Substitutions in a minibinder against a taiwachelin cyclase

The starting design was a 74-residue, four-helix minibinder that lay across both strands and helices of its target, a bacterial cyclase involved in making the lipopeptide siderophore taiwachelin. All structures and binding outcomes here were predicted by computer, and none was measured.

Target sequence: MSTIEESIDVRVPVQVAYQQWSRFEEFPRFMDGVEEVRQLDDRRLHWRAEVGGKQKEWDAEITQNVPDQCIAWRSVAGAENSGQVNFTALDAGATRVSVRMNYETEGVVEAVGDAAGVLKRKVEGDLKRFKDFIEARA

Starting binder sequence: MLTAEEAFDKLVKEATNSESLKKEKKELKKALKKEGFSKEKINVILSLANLLFFQLDDEIAKEMEEIIRKVLNQ

Computed backbone of the complex, before any changes:
């Protein structure tokens, strides 16, 4: 099992950061490539995205949701992809947002390391866009 | 019968949801076995194909494809 973790500090209270992330249907506003996230029930989400002119769809399940602390999920698209976002108050007006992603790999160490680097850059980009989005609204 | 590279090309083009990703991974695995790839390489290639499916940025997706193609051509 391999894990990546990336963090960013945002200048909003922890409640604001958590509440924005918990509005799953607003993800298209800051995540590139995401066309729609639709909440199916308390725990299930349907995602629709477009990459290179091709549409992709998958379902995700919220596996933990602890207000102001964390949201965890898993996605099913022929293989499981899971992650967790944690919110840590740095002070009354600043929050550290940390995303951890797990992925299953065995074998060729160089390829696994290269893939981890690619995934880290993806998560960094998503966090930067979230920061820009939420700080513009504060 | 598709070669491993042709099966991977087809996966990239046609895997658009859970069902199609599962189908194309199965065909890719079959092609890899026929070409004599080790279990280790097959597992890595299939795992990276999963990660590729979730890449929503063209540049990042192309980087992941290149990683997979390197393993295919070793």
């Amino acid at each position: 099992m391999s894990t990546i973790e990336e963090s960013i500090d945002v200048r909003v209270p922890v409640q604001v950061a958590y509440q924005q992330w918990s509005r799953f249907e607003e993800f298209p506003r800051f995540m590139d490539g995401v066309e729609e996230v639709r909440q199916l029930d308390d725990r299930r989400l349907h995602w629709r995205a477009e990459v290179g002119g091709k549409q992709k769809e998958w379902d995700a399940e919220i596996t933990q949701n602890v207000p102001d602390q964390c949201i965890a999920w898993r996605s099913v698209a022929g293989a499981e992809n899971s992650g967790q976002v944690n919110f840590t108050a740095l002070d009354a007006g600043a929050t550290r947002v940390s995303v951890r992603m797990n992925y299953e790999t065995e074998g060729v160490v160089e390829a696994v390391g290269d893939a981890a680097g690619v995934l880290k850059r993806k998560v960094e980009g998503d966090l930067k866009r979230f920061k820009d989005f939420i700080e513009a609204r504060a | 019968m598709l070669t491993a590279e042709e099966a991977f090309d087809k996966l990239v083009k046609e895997a658009t949801n859970s069902e199609s990703l599962k189908k194309e991974k199965k065909e890719l695995k079959k092609a890899l076995k026929k070409e004599g790839f080790s279990k280790e390489k097959i597992n890595v290639i299939l795992s990276l194909a999963n990660l590729l499916f979730f890449q929503l940025d063209d540049e990042i997706a192309k980087e992941m494809e290149e990683i997979i193609r390197k393993v295919l051509n070793q």

Binder F53, F54 and L56, at the end of helix 3 and in the following loop, gathered around target W58. Binder V12 and T16 hydrogen-bonded to target K54 and E57. Helix 4 ran along a target helix, with binder M64 and I67 on its largely nonpolar face and binder E63 forming a salt bridge with target R121.

1. The first round changed I to E at position 60 and V to A at position 71, and the design ranked better. In helix 4, binder E60 kept the isoleucine's contact with target K122 and added target V118, while position 71 still only grazed target A111. Glutamate may suit a neighbouring lysine, although no salt bridge appeared and neither substitution was tested alone. This design became the current lead.

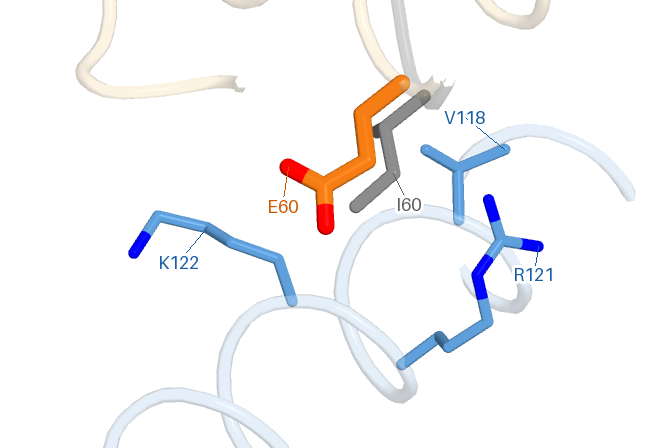
I to E at binder position 60 beside target V118, R121 and K122, with the old side chain gray, the new one orange and target residues blue. Here and below, any dashes link polar atoms that lie close in one sampled model; the text counts only contacts that most of the models share.

2. With L to D at position 56 and A to K at position 61, the modelled interaction got weaker. Binder L56 had rested against target K122; aspartate formed a salt bridge there but also came close to target D126, a like charge. Binder K61, in helix 4, made fuller contact with target V51. Repulsion and the loss of a nonpolar side chain may have outweighed these gains. Both substitutions were dropped.

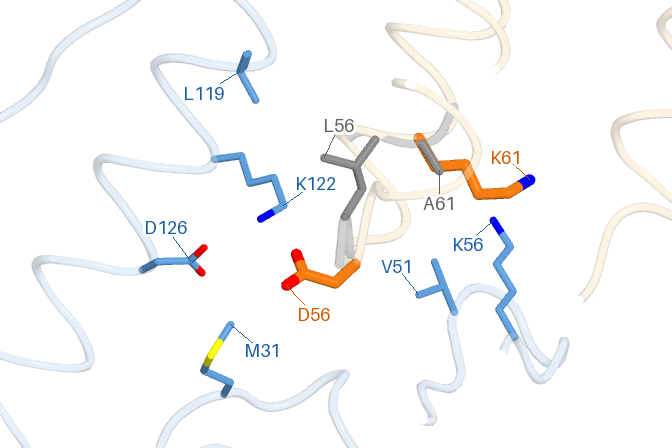
L to D at position 56 and A to K at position 61, with target V51, K122 and D126.

3. Substituting V to I at position 44 and I to L at position 67 gave a design that ranked worse and was set aside. In helix 3, binder I44 exchanged target V112 for E106. In helix 4, binder L67 exchanged target A111 for A115. Binder S47 also lost its hydrogen bond to the target E104 backbone, suggesting that small differences in shape could unsettle this region.

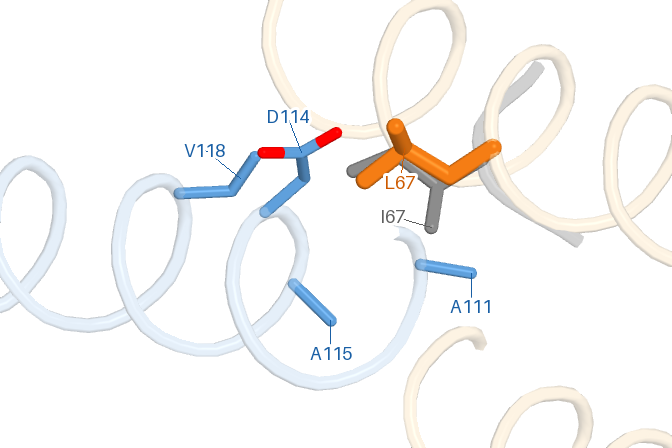
I to L at position 67, with target A111, D114, A115 and V118.

4. L to W at position 52 and F to K at position 54 weakened the modelled interaction, leaving the current lead in place. Both lay in helix 3 and had made only marginal contacts in that design. Binder W52 now lay against target K56 and hydrogen-bonded to it through the backbone, while binder K54 met target W58 and bonded to S75, N81 and the A79 backbone. The cost of shielding a charged lysine from water may have exceeded the value of those bonds.

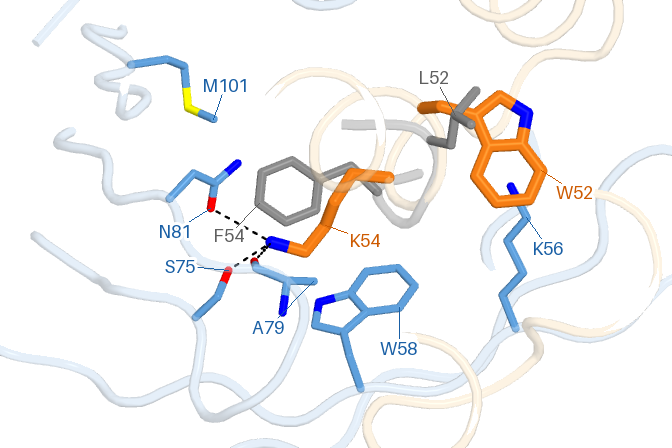
L to W at position 52 and F to K at position 54, with target K56, W58, S75, A79 and N81.

5. The ranking was about the same after L to M at position 51 and L to F at position 56. Binder M51, in helix 3, added target A115 to its contacts with Y103 and L119, and binder F56 spread from target K122 onto V118 and L119. Binder V44 and L48 lost nonpolar contacts, perhaps cancelling the benefit. Neither substitution was kept.

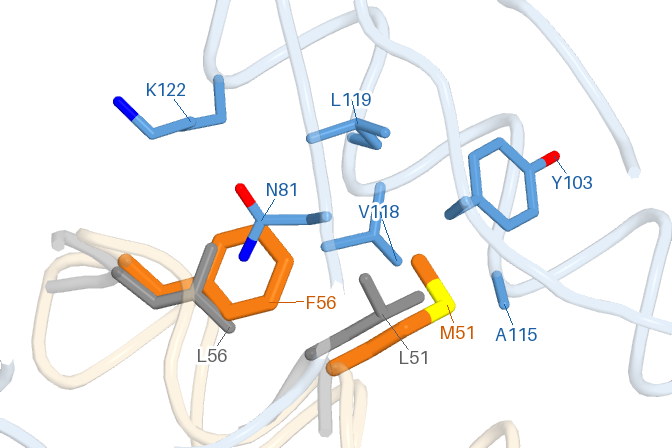
L to M at position 51 and L to F at position 56, with target Y103, A115, V118, L119 and K122.

6. This round combined V to E at position 12, S to Q at position 18 and Q to M at position 55, and the modelled interaction got stronger. In helix 2, binder S18 had touched only target A77; the longer glutamine reached target W58, D59 and V76 and hydrogen-bonded to the D59 backbone. Binder E12, in helix 1, restored a backbone hydrogen bond to target K54, and loop residue M55 stayed on target K122. The wider reach at position 18 was a plausible contributor, though not isolated. All three entered the current lead.

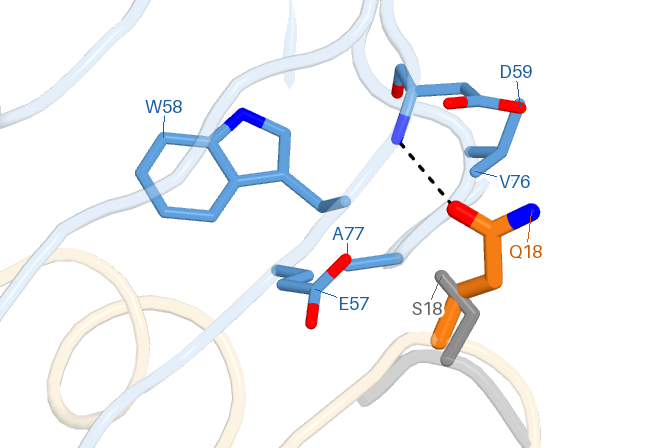
S to Q at position 18, with target W58, D59, V76 and A77.

7. E to H at position 40 and D to L at position 58 made little difference to the ranking and were not adopted. In helix 3, binder H40 hydrogen-bonded to the backbone of target E106 instead of V108. In helix 4, binder L58 traded a bond to the target G52 backbone for nonpolar contact with target V51. These exchanges appeared roughly even overall.

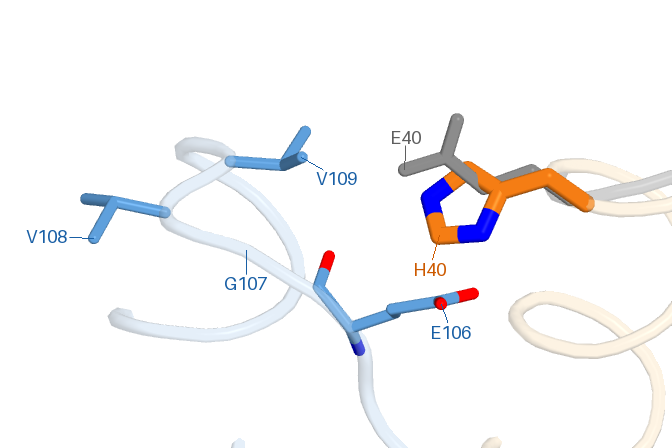
E to H at position 40, with target E106, G107, V108 and V109.

8. After Q to E at position 18 and E to I at position 60, the modelled interaction was essentially unchanged, and the current lead stayed. Binder E18 preserved the bond to the target D59 backbone despite approaching that residue's negative charge, hinting that length mattered more than charge. Binder I60 touched target R121 as well as K122. The reversion cast doubt on any need for glutamate at position 60.

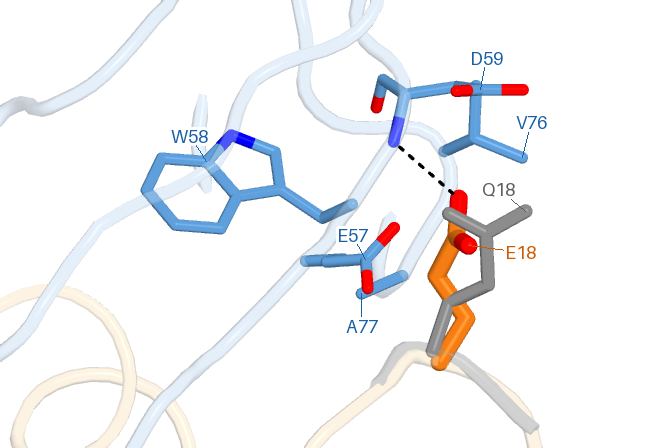
Q to E at position 18, with target W58, D59, V76 and A77.

9. A design carrying M to A at position 55, E to D at position 63 and I to L at position 67 ranked worse and was discarded. Binder A55 gained a backbone hydrogen bond to target K56 but lost target K122. Binder D63 retained the salt bridge with target R121, while binder L67 again moved from target A111 to A115. The lost contacts made positions 55 and 67 the likelier causes.

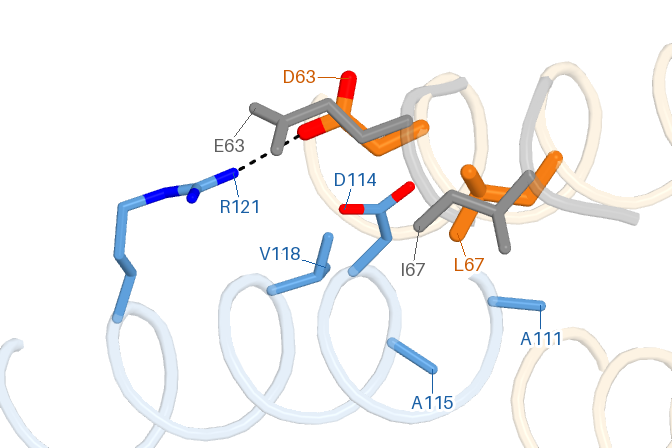
E to D at position 63 and I to L at position 67, with target A111, D114, A115, V118 and R121.

10. E to Q at position 40 together with L to N at position 51 ranked about level with the current lead, which was retained. Binder Q40 still touched target G107 but lost the bond to the V108 backbone, and binder N51 shifted from target Y103 to L119. Neither original contact seemed essential.

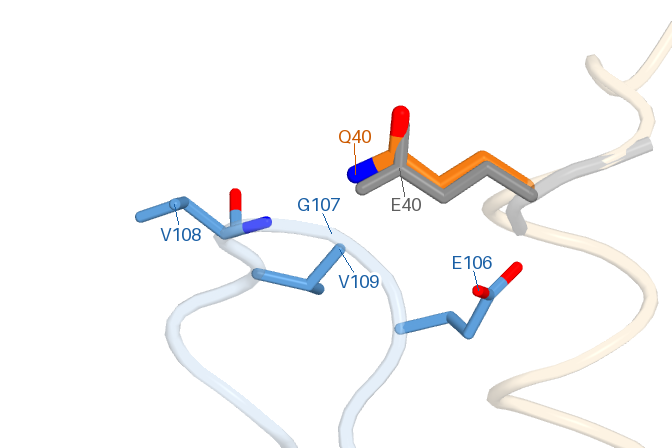
E to Q at position 40, with target E106, G107, V108 and V109.

11. The modelled interaction weakened with F to S at position 53 and D to E at position 58, so neither was kept. Binder F53, in helix 3, had covered target K56 and W58 and made a backbone hydrogen bond to K56; serine scarcely reached either. Binder E58 touched target G52 without the earlier hydrogen bond. Removing the aromatic ring was probably the greater cost.

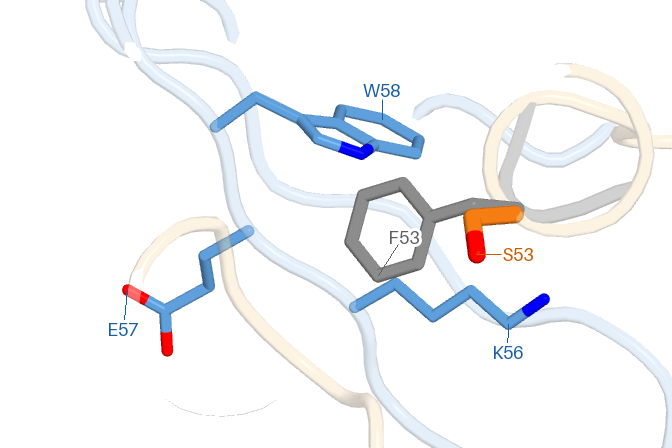
F to S at position 53, with target K56, E57 and W58.

12. Q to S at position 18 and L to F at position 51 ranked worse and were dropped. Binder S18 lost the glutamine's hold on target W58 and D59. Binder F51 added target A115 and L119 to Y103, but binder S47 and F53 lost hydrogen bonds. The serine may have been too short, or the ring may have displaced helix 3.

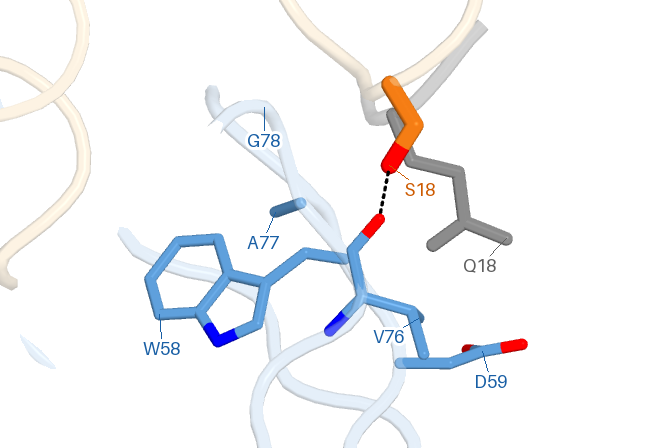
Q to S at position 18, with target W58, D59, V76, A77 and G78.

13. With F to K at position 54 and I to W at position 67, the design ranked far worse and was discarded. Binder K54 stayed on target W58 and bonded to S75, while binder W67 kept target D114 but lost A111. The salt bridge between binder K70 and target E110 also disappeared. A bulky tryptophan may have disturbed helix 4, compounding a poorly suited charge at position 54.

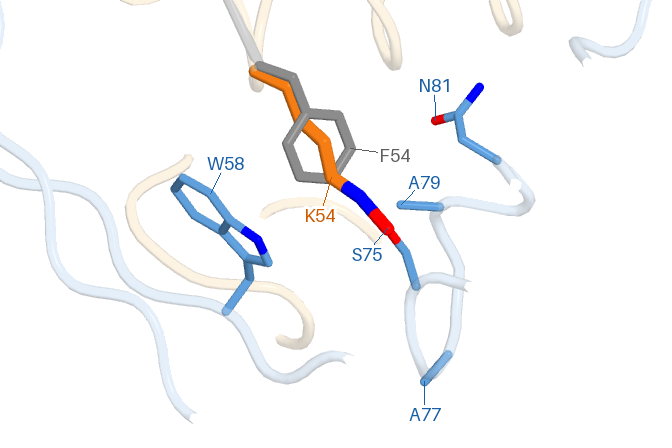
F to K at position 54, with target W58, S75, A77, A79 and N81.

14. L to G at position 48 and F to Y at position 54 made the modelled interaction weaker, and the current lead stood. Binder L48 had only brushed target A111 and A115, and glycine made no lasting contact. Binder Y54 kept target W58, reached A79 and hydrogen-bonded to S75. Glycine may have destabilised helix 3, or the hydroxyl may have suited the site poorly.

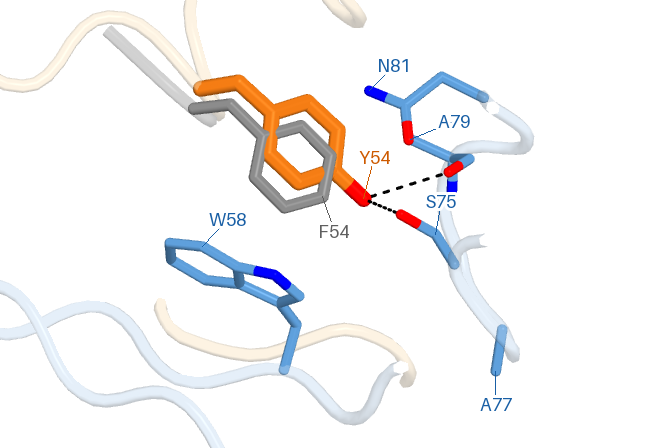
F to Y at position 54, with target W58, S75, A77, A79 and N81.

15. Changing E to N at position 40 and M to Q at position 55 produced a worse ranking, and neither was carried forward. The shorter binder N40 lost nearly all contact with the target loop around E106. Binder Q55 added target V34, W47 and W58, but binder Q18 lost its bond to the target D59 backbone. A polar amide among these nonpolar residues may have been unfavourable.

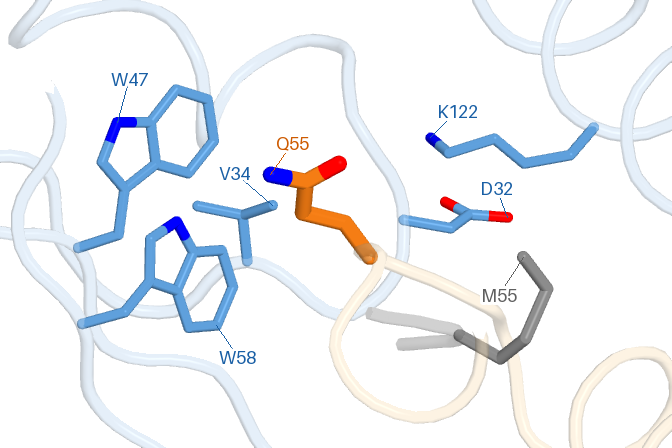
M to Q at position 55, with the old binder laid onto the new pose and target V34, W47, W58 and K122 drawn.

16. L to E at position 52 and E to D at position 63 strengthened the modelled interaction, and both were kept. Binder E52, like the leucine, hardly touched target K56, and binder D63 preserved its contact with target V118 and salt bridge with R121. The contacts did not explain the gain, though longer-range attraction to target K56 was possible.

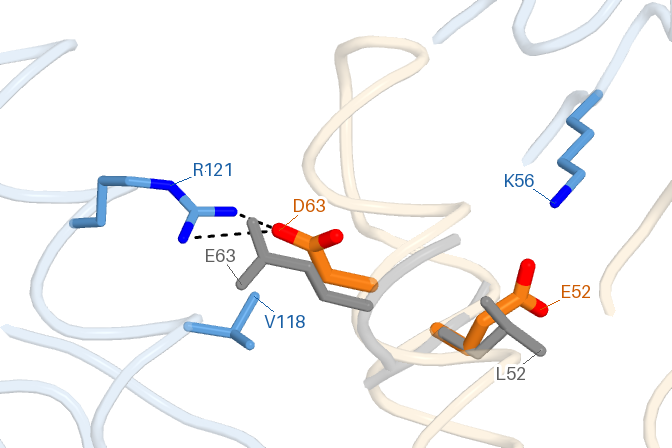
L to E at position 52 and E to D at position 63, with target K56, V118 and R121.

The round 16 design was the best overall. It carried the substitutions from rounds 1, 6 and 16, ranked far better than the start and had a confidently predicted interface.

Final binder sequence: MLTAEEAFDKLEKEATNQESLKKEKKELKKALKKEGFSKEKINVILSLANLEFFMLDDEEAKDMEEIIRKALNQ

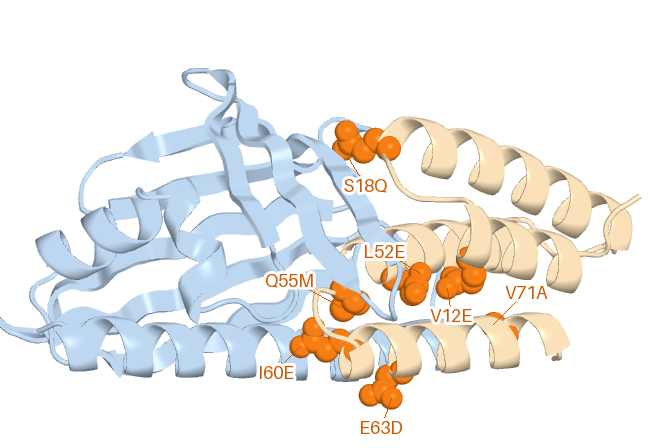
The final complex, with the target pale blue, the binder pale orange and side chains that differ from the start as orange spheres.

The predictions favoured phenylalanines at binder positions 53 and 54 against target W58, with nonpolar M55 and L56 beside them. Along the target helix they favoured isoleucine at binder position 67 and an acidic side chain at 63 facing target R121, with binder M64, never varied, between them. Binder position 18 did best with glutamine or glutamate, long enough to reach the target D59 backbone. Positions 40, 51 and 60 tolerated some variety.

Because substitutions always came in groups, the cautions remained inferences. The predictions argued against lysine or tyrosine at binder position 54, serine at 53, alanine or glutamine at 55, aspartate at 56, leucine or tryptophan at 67 and glycine at 48. Extra hydrogen bonds or contacts did not by themselves bring stronger predicted binding.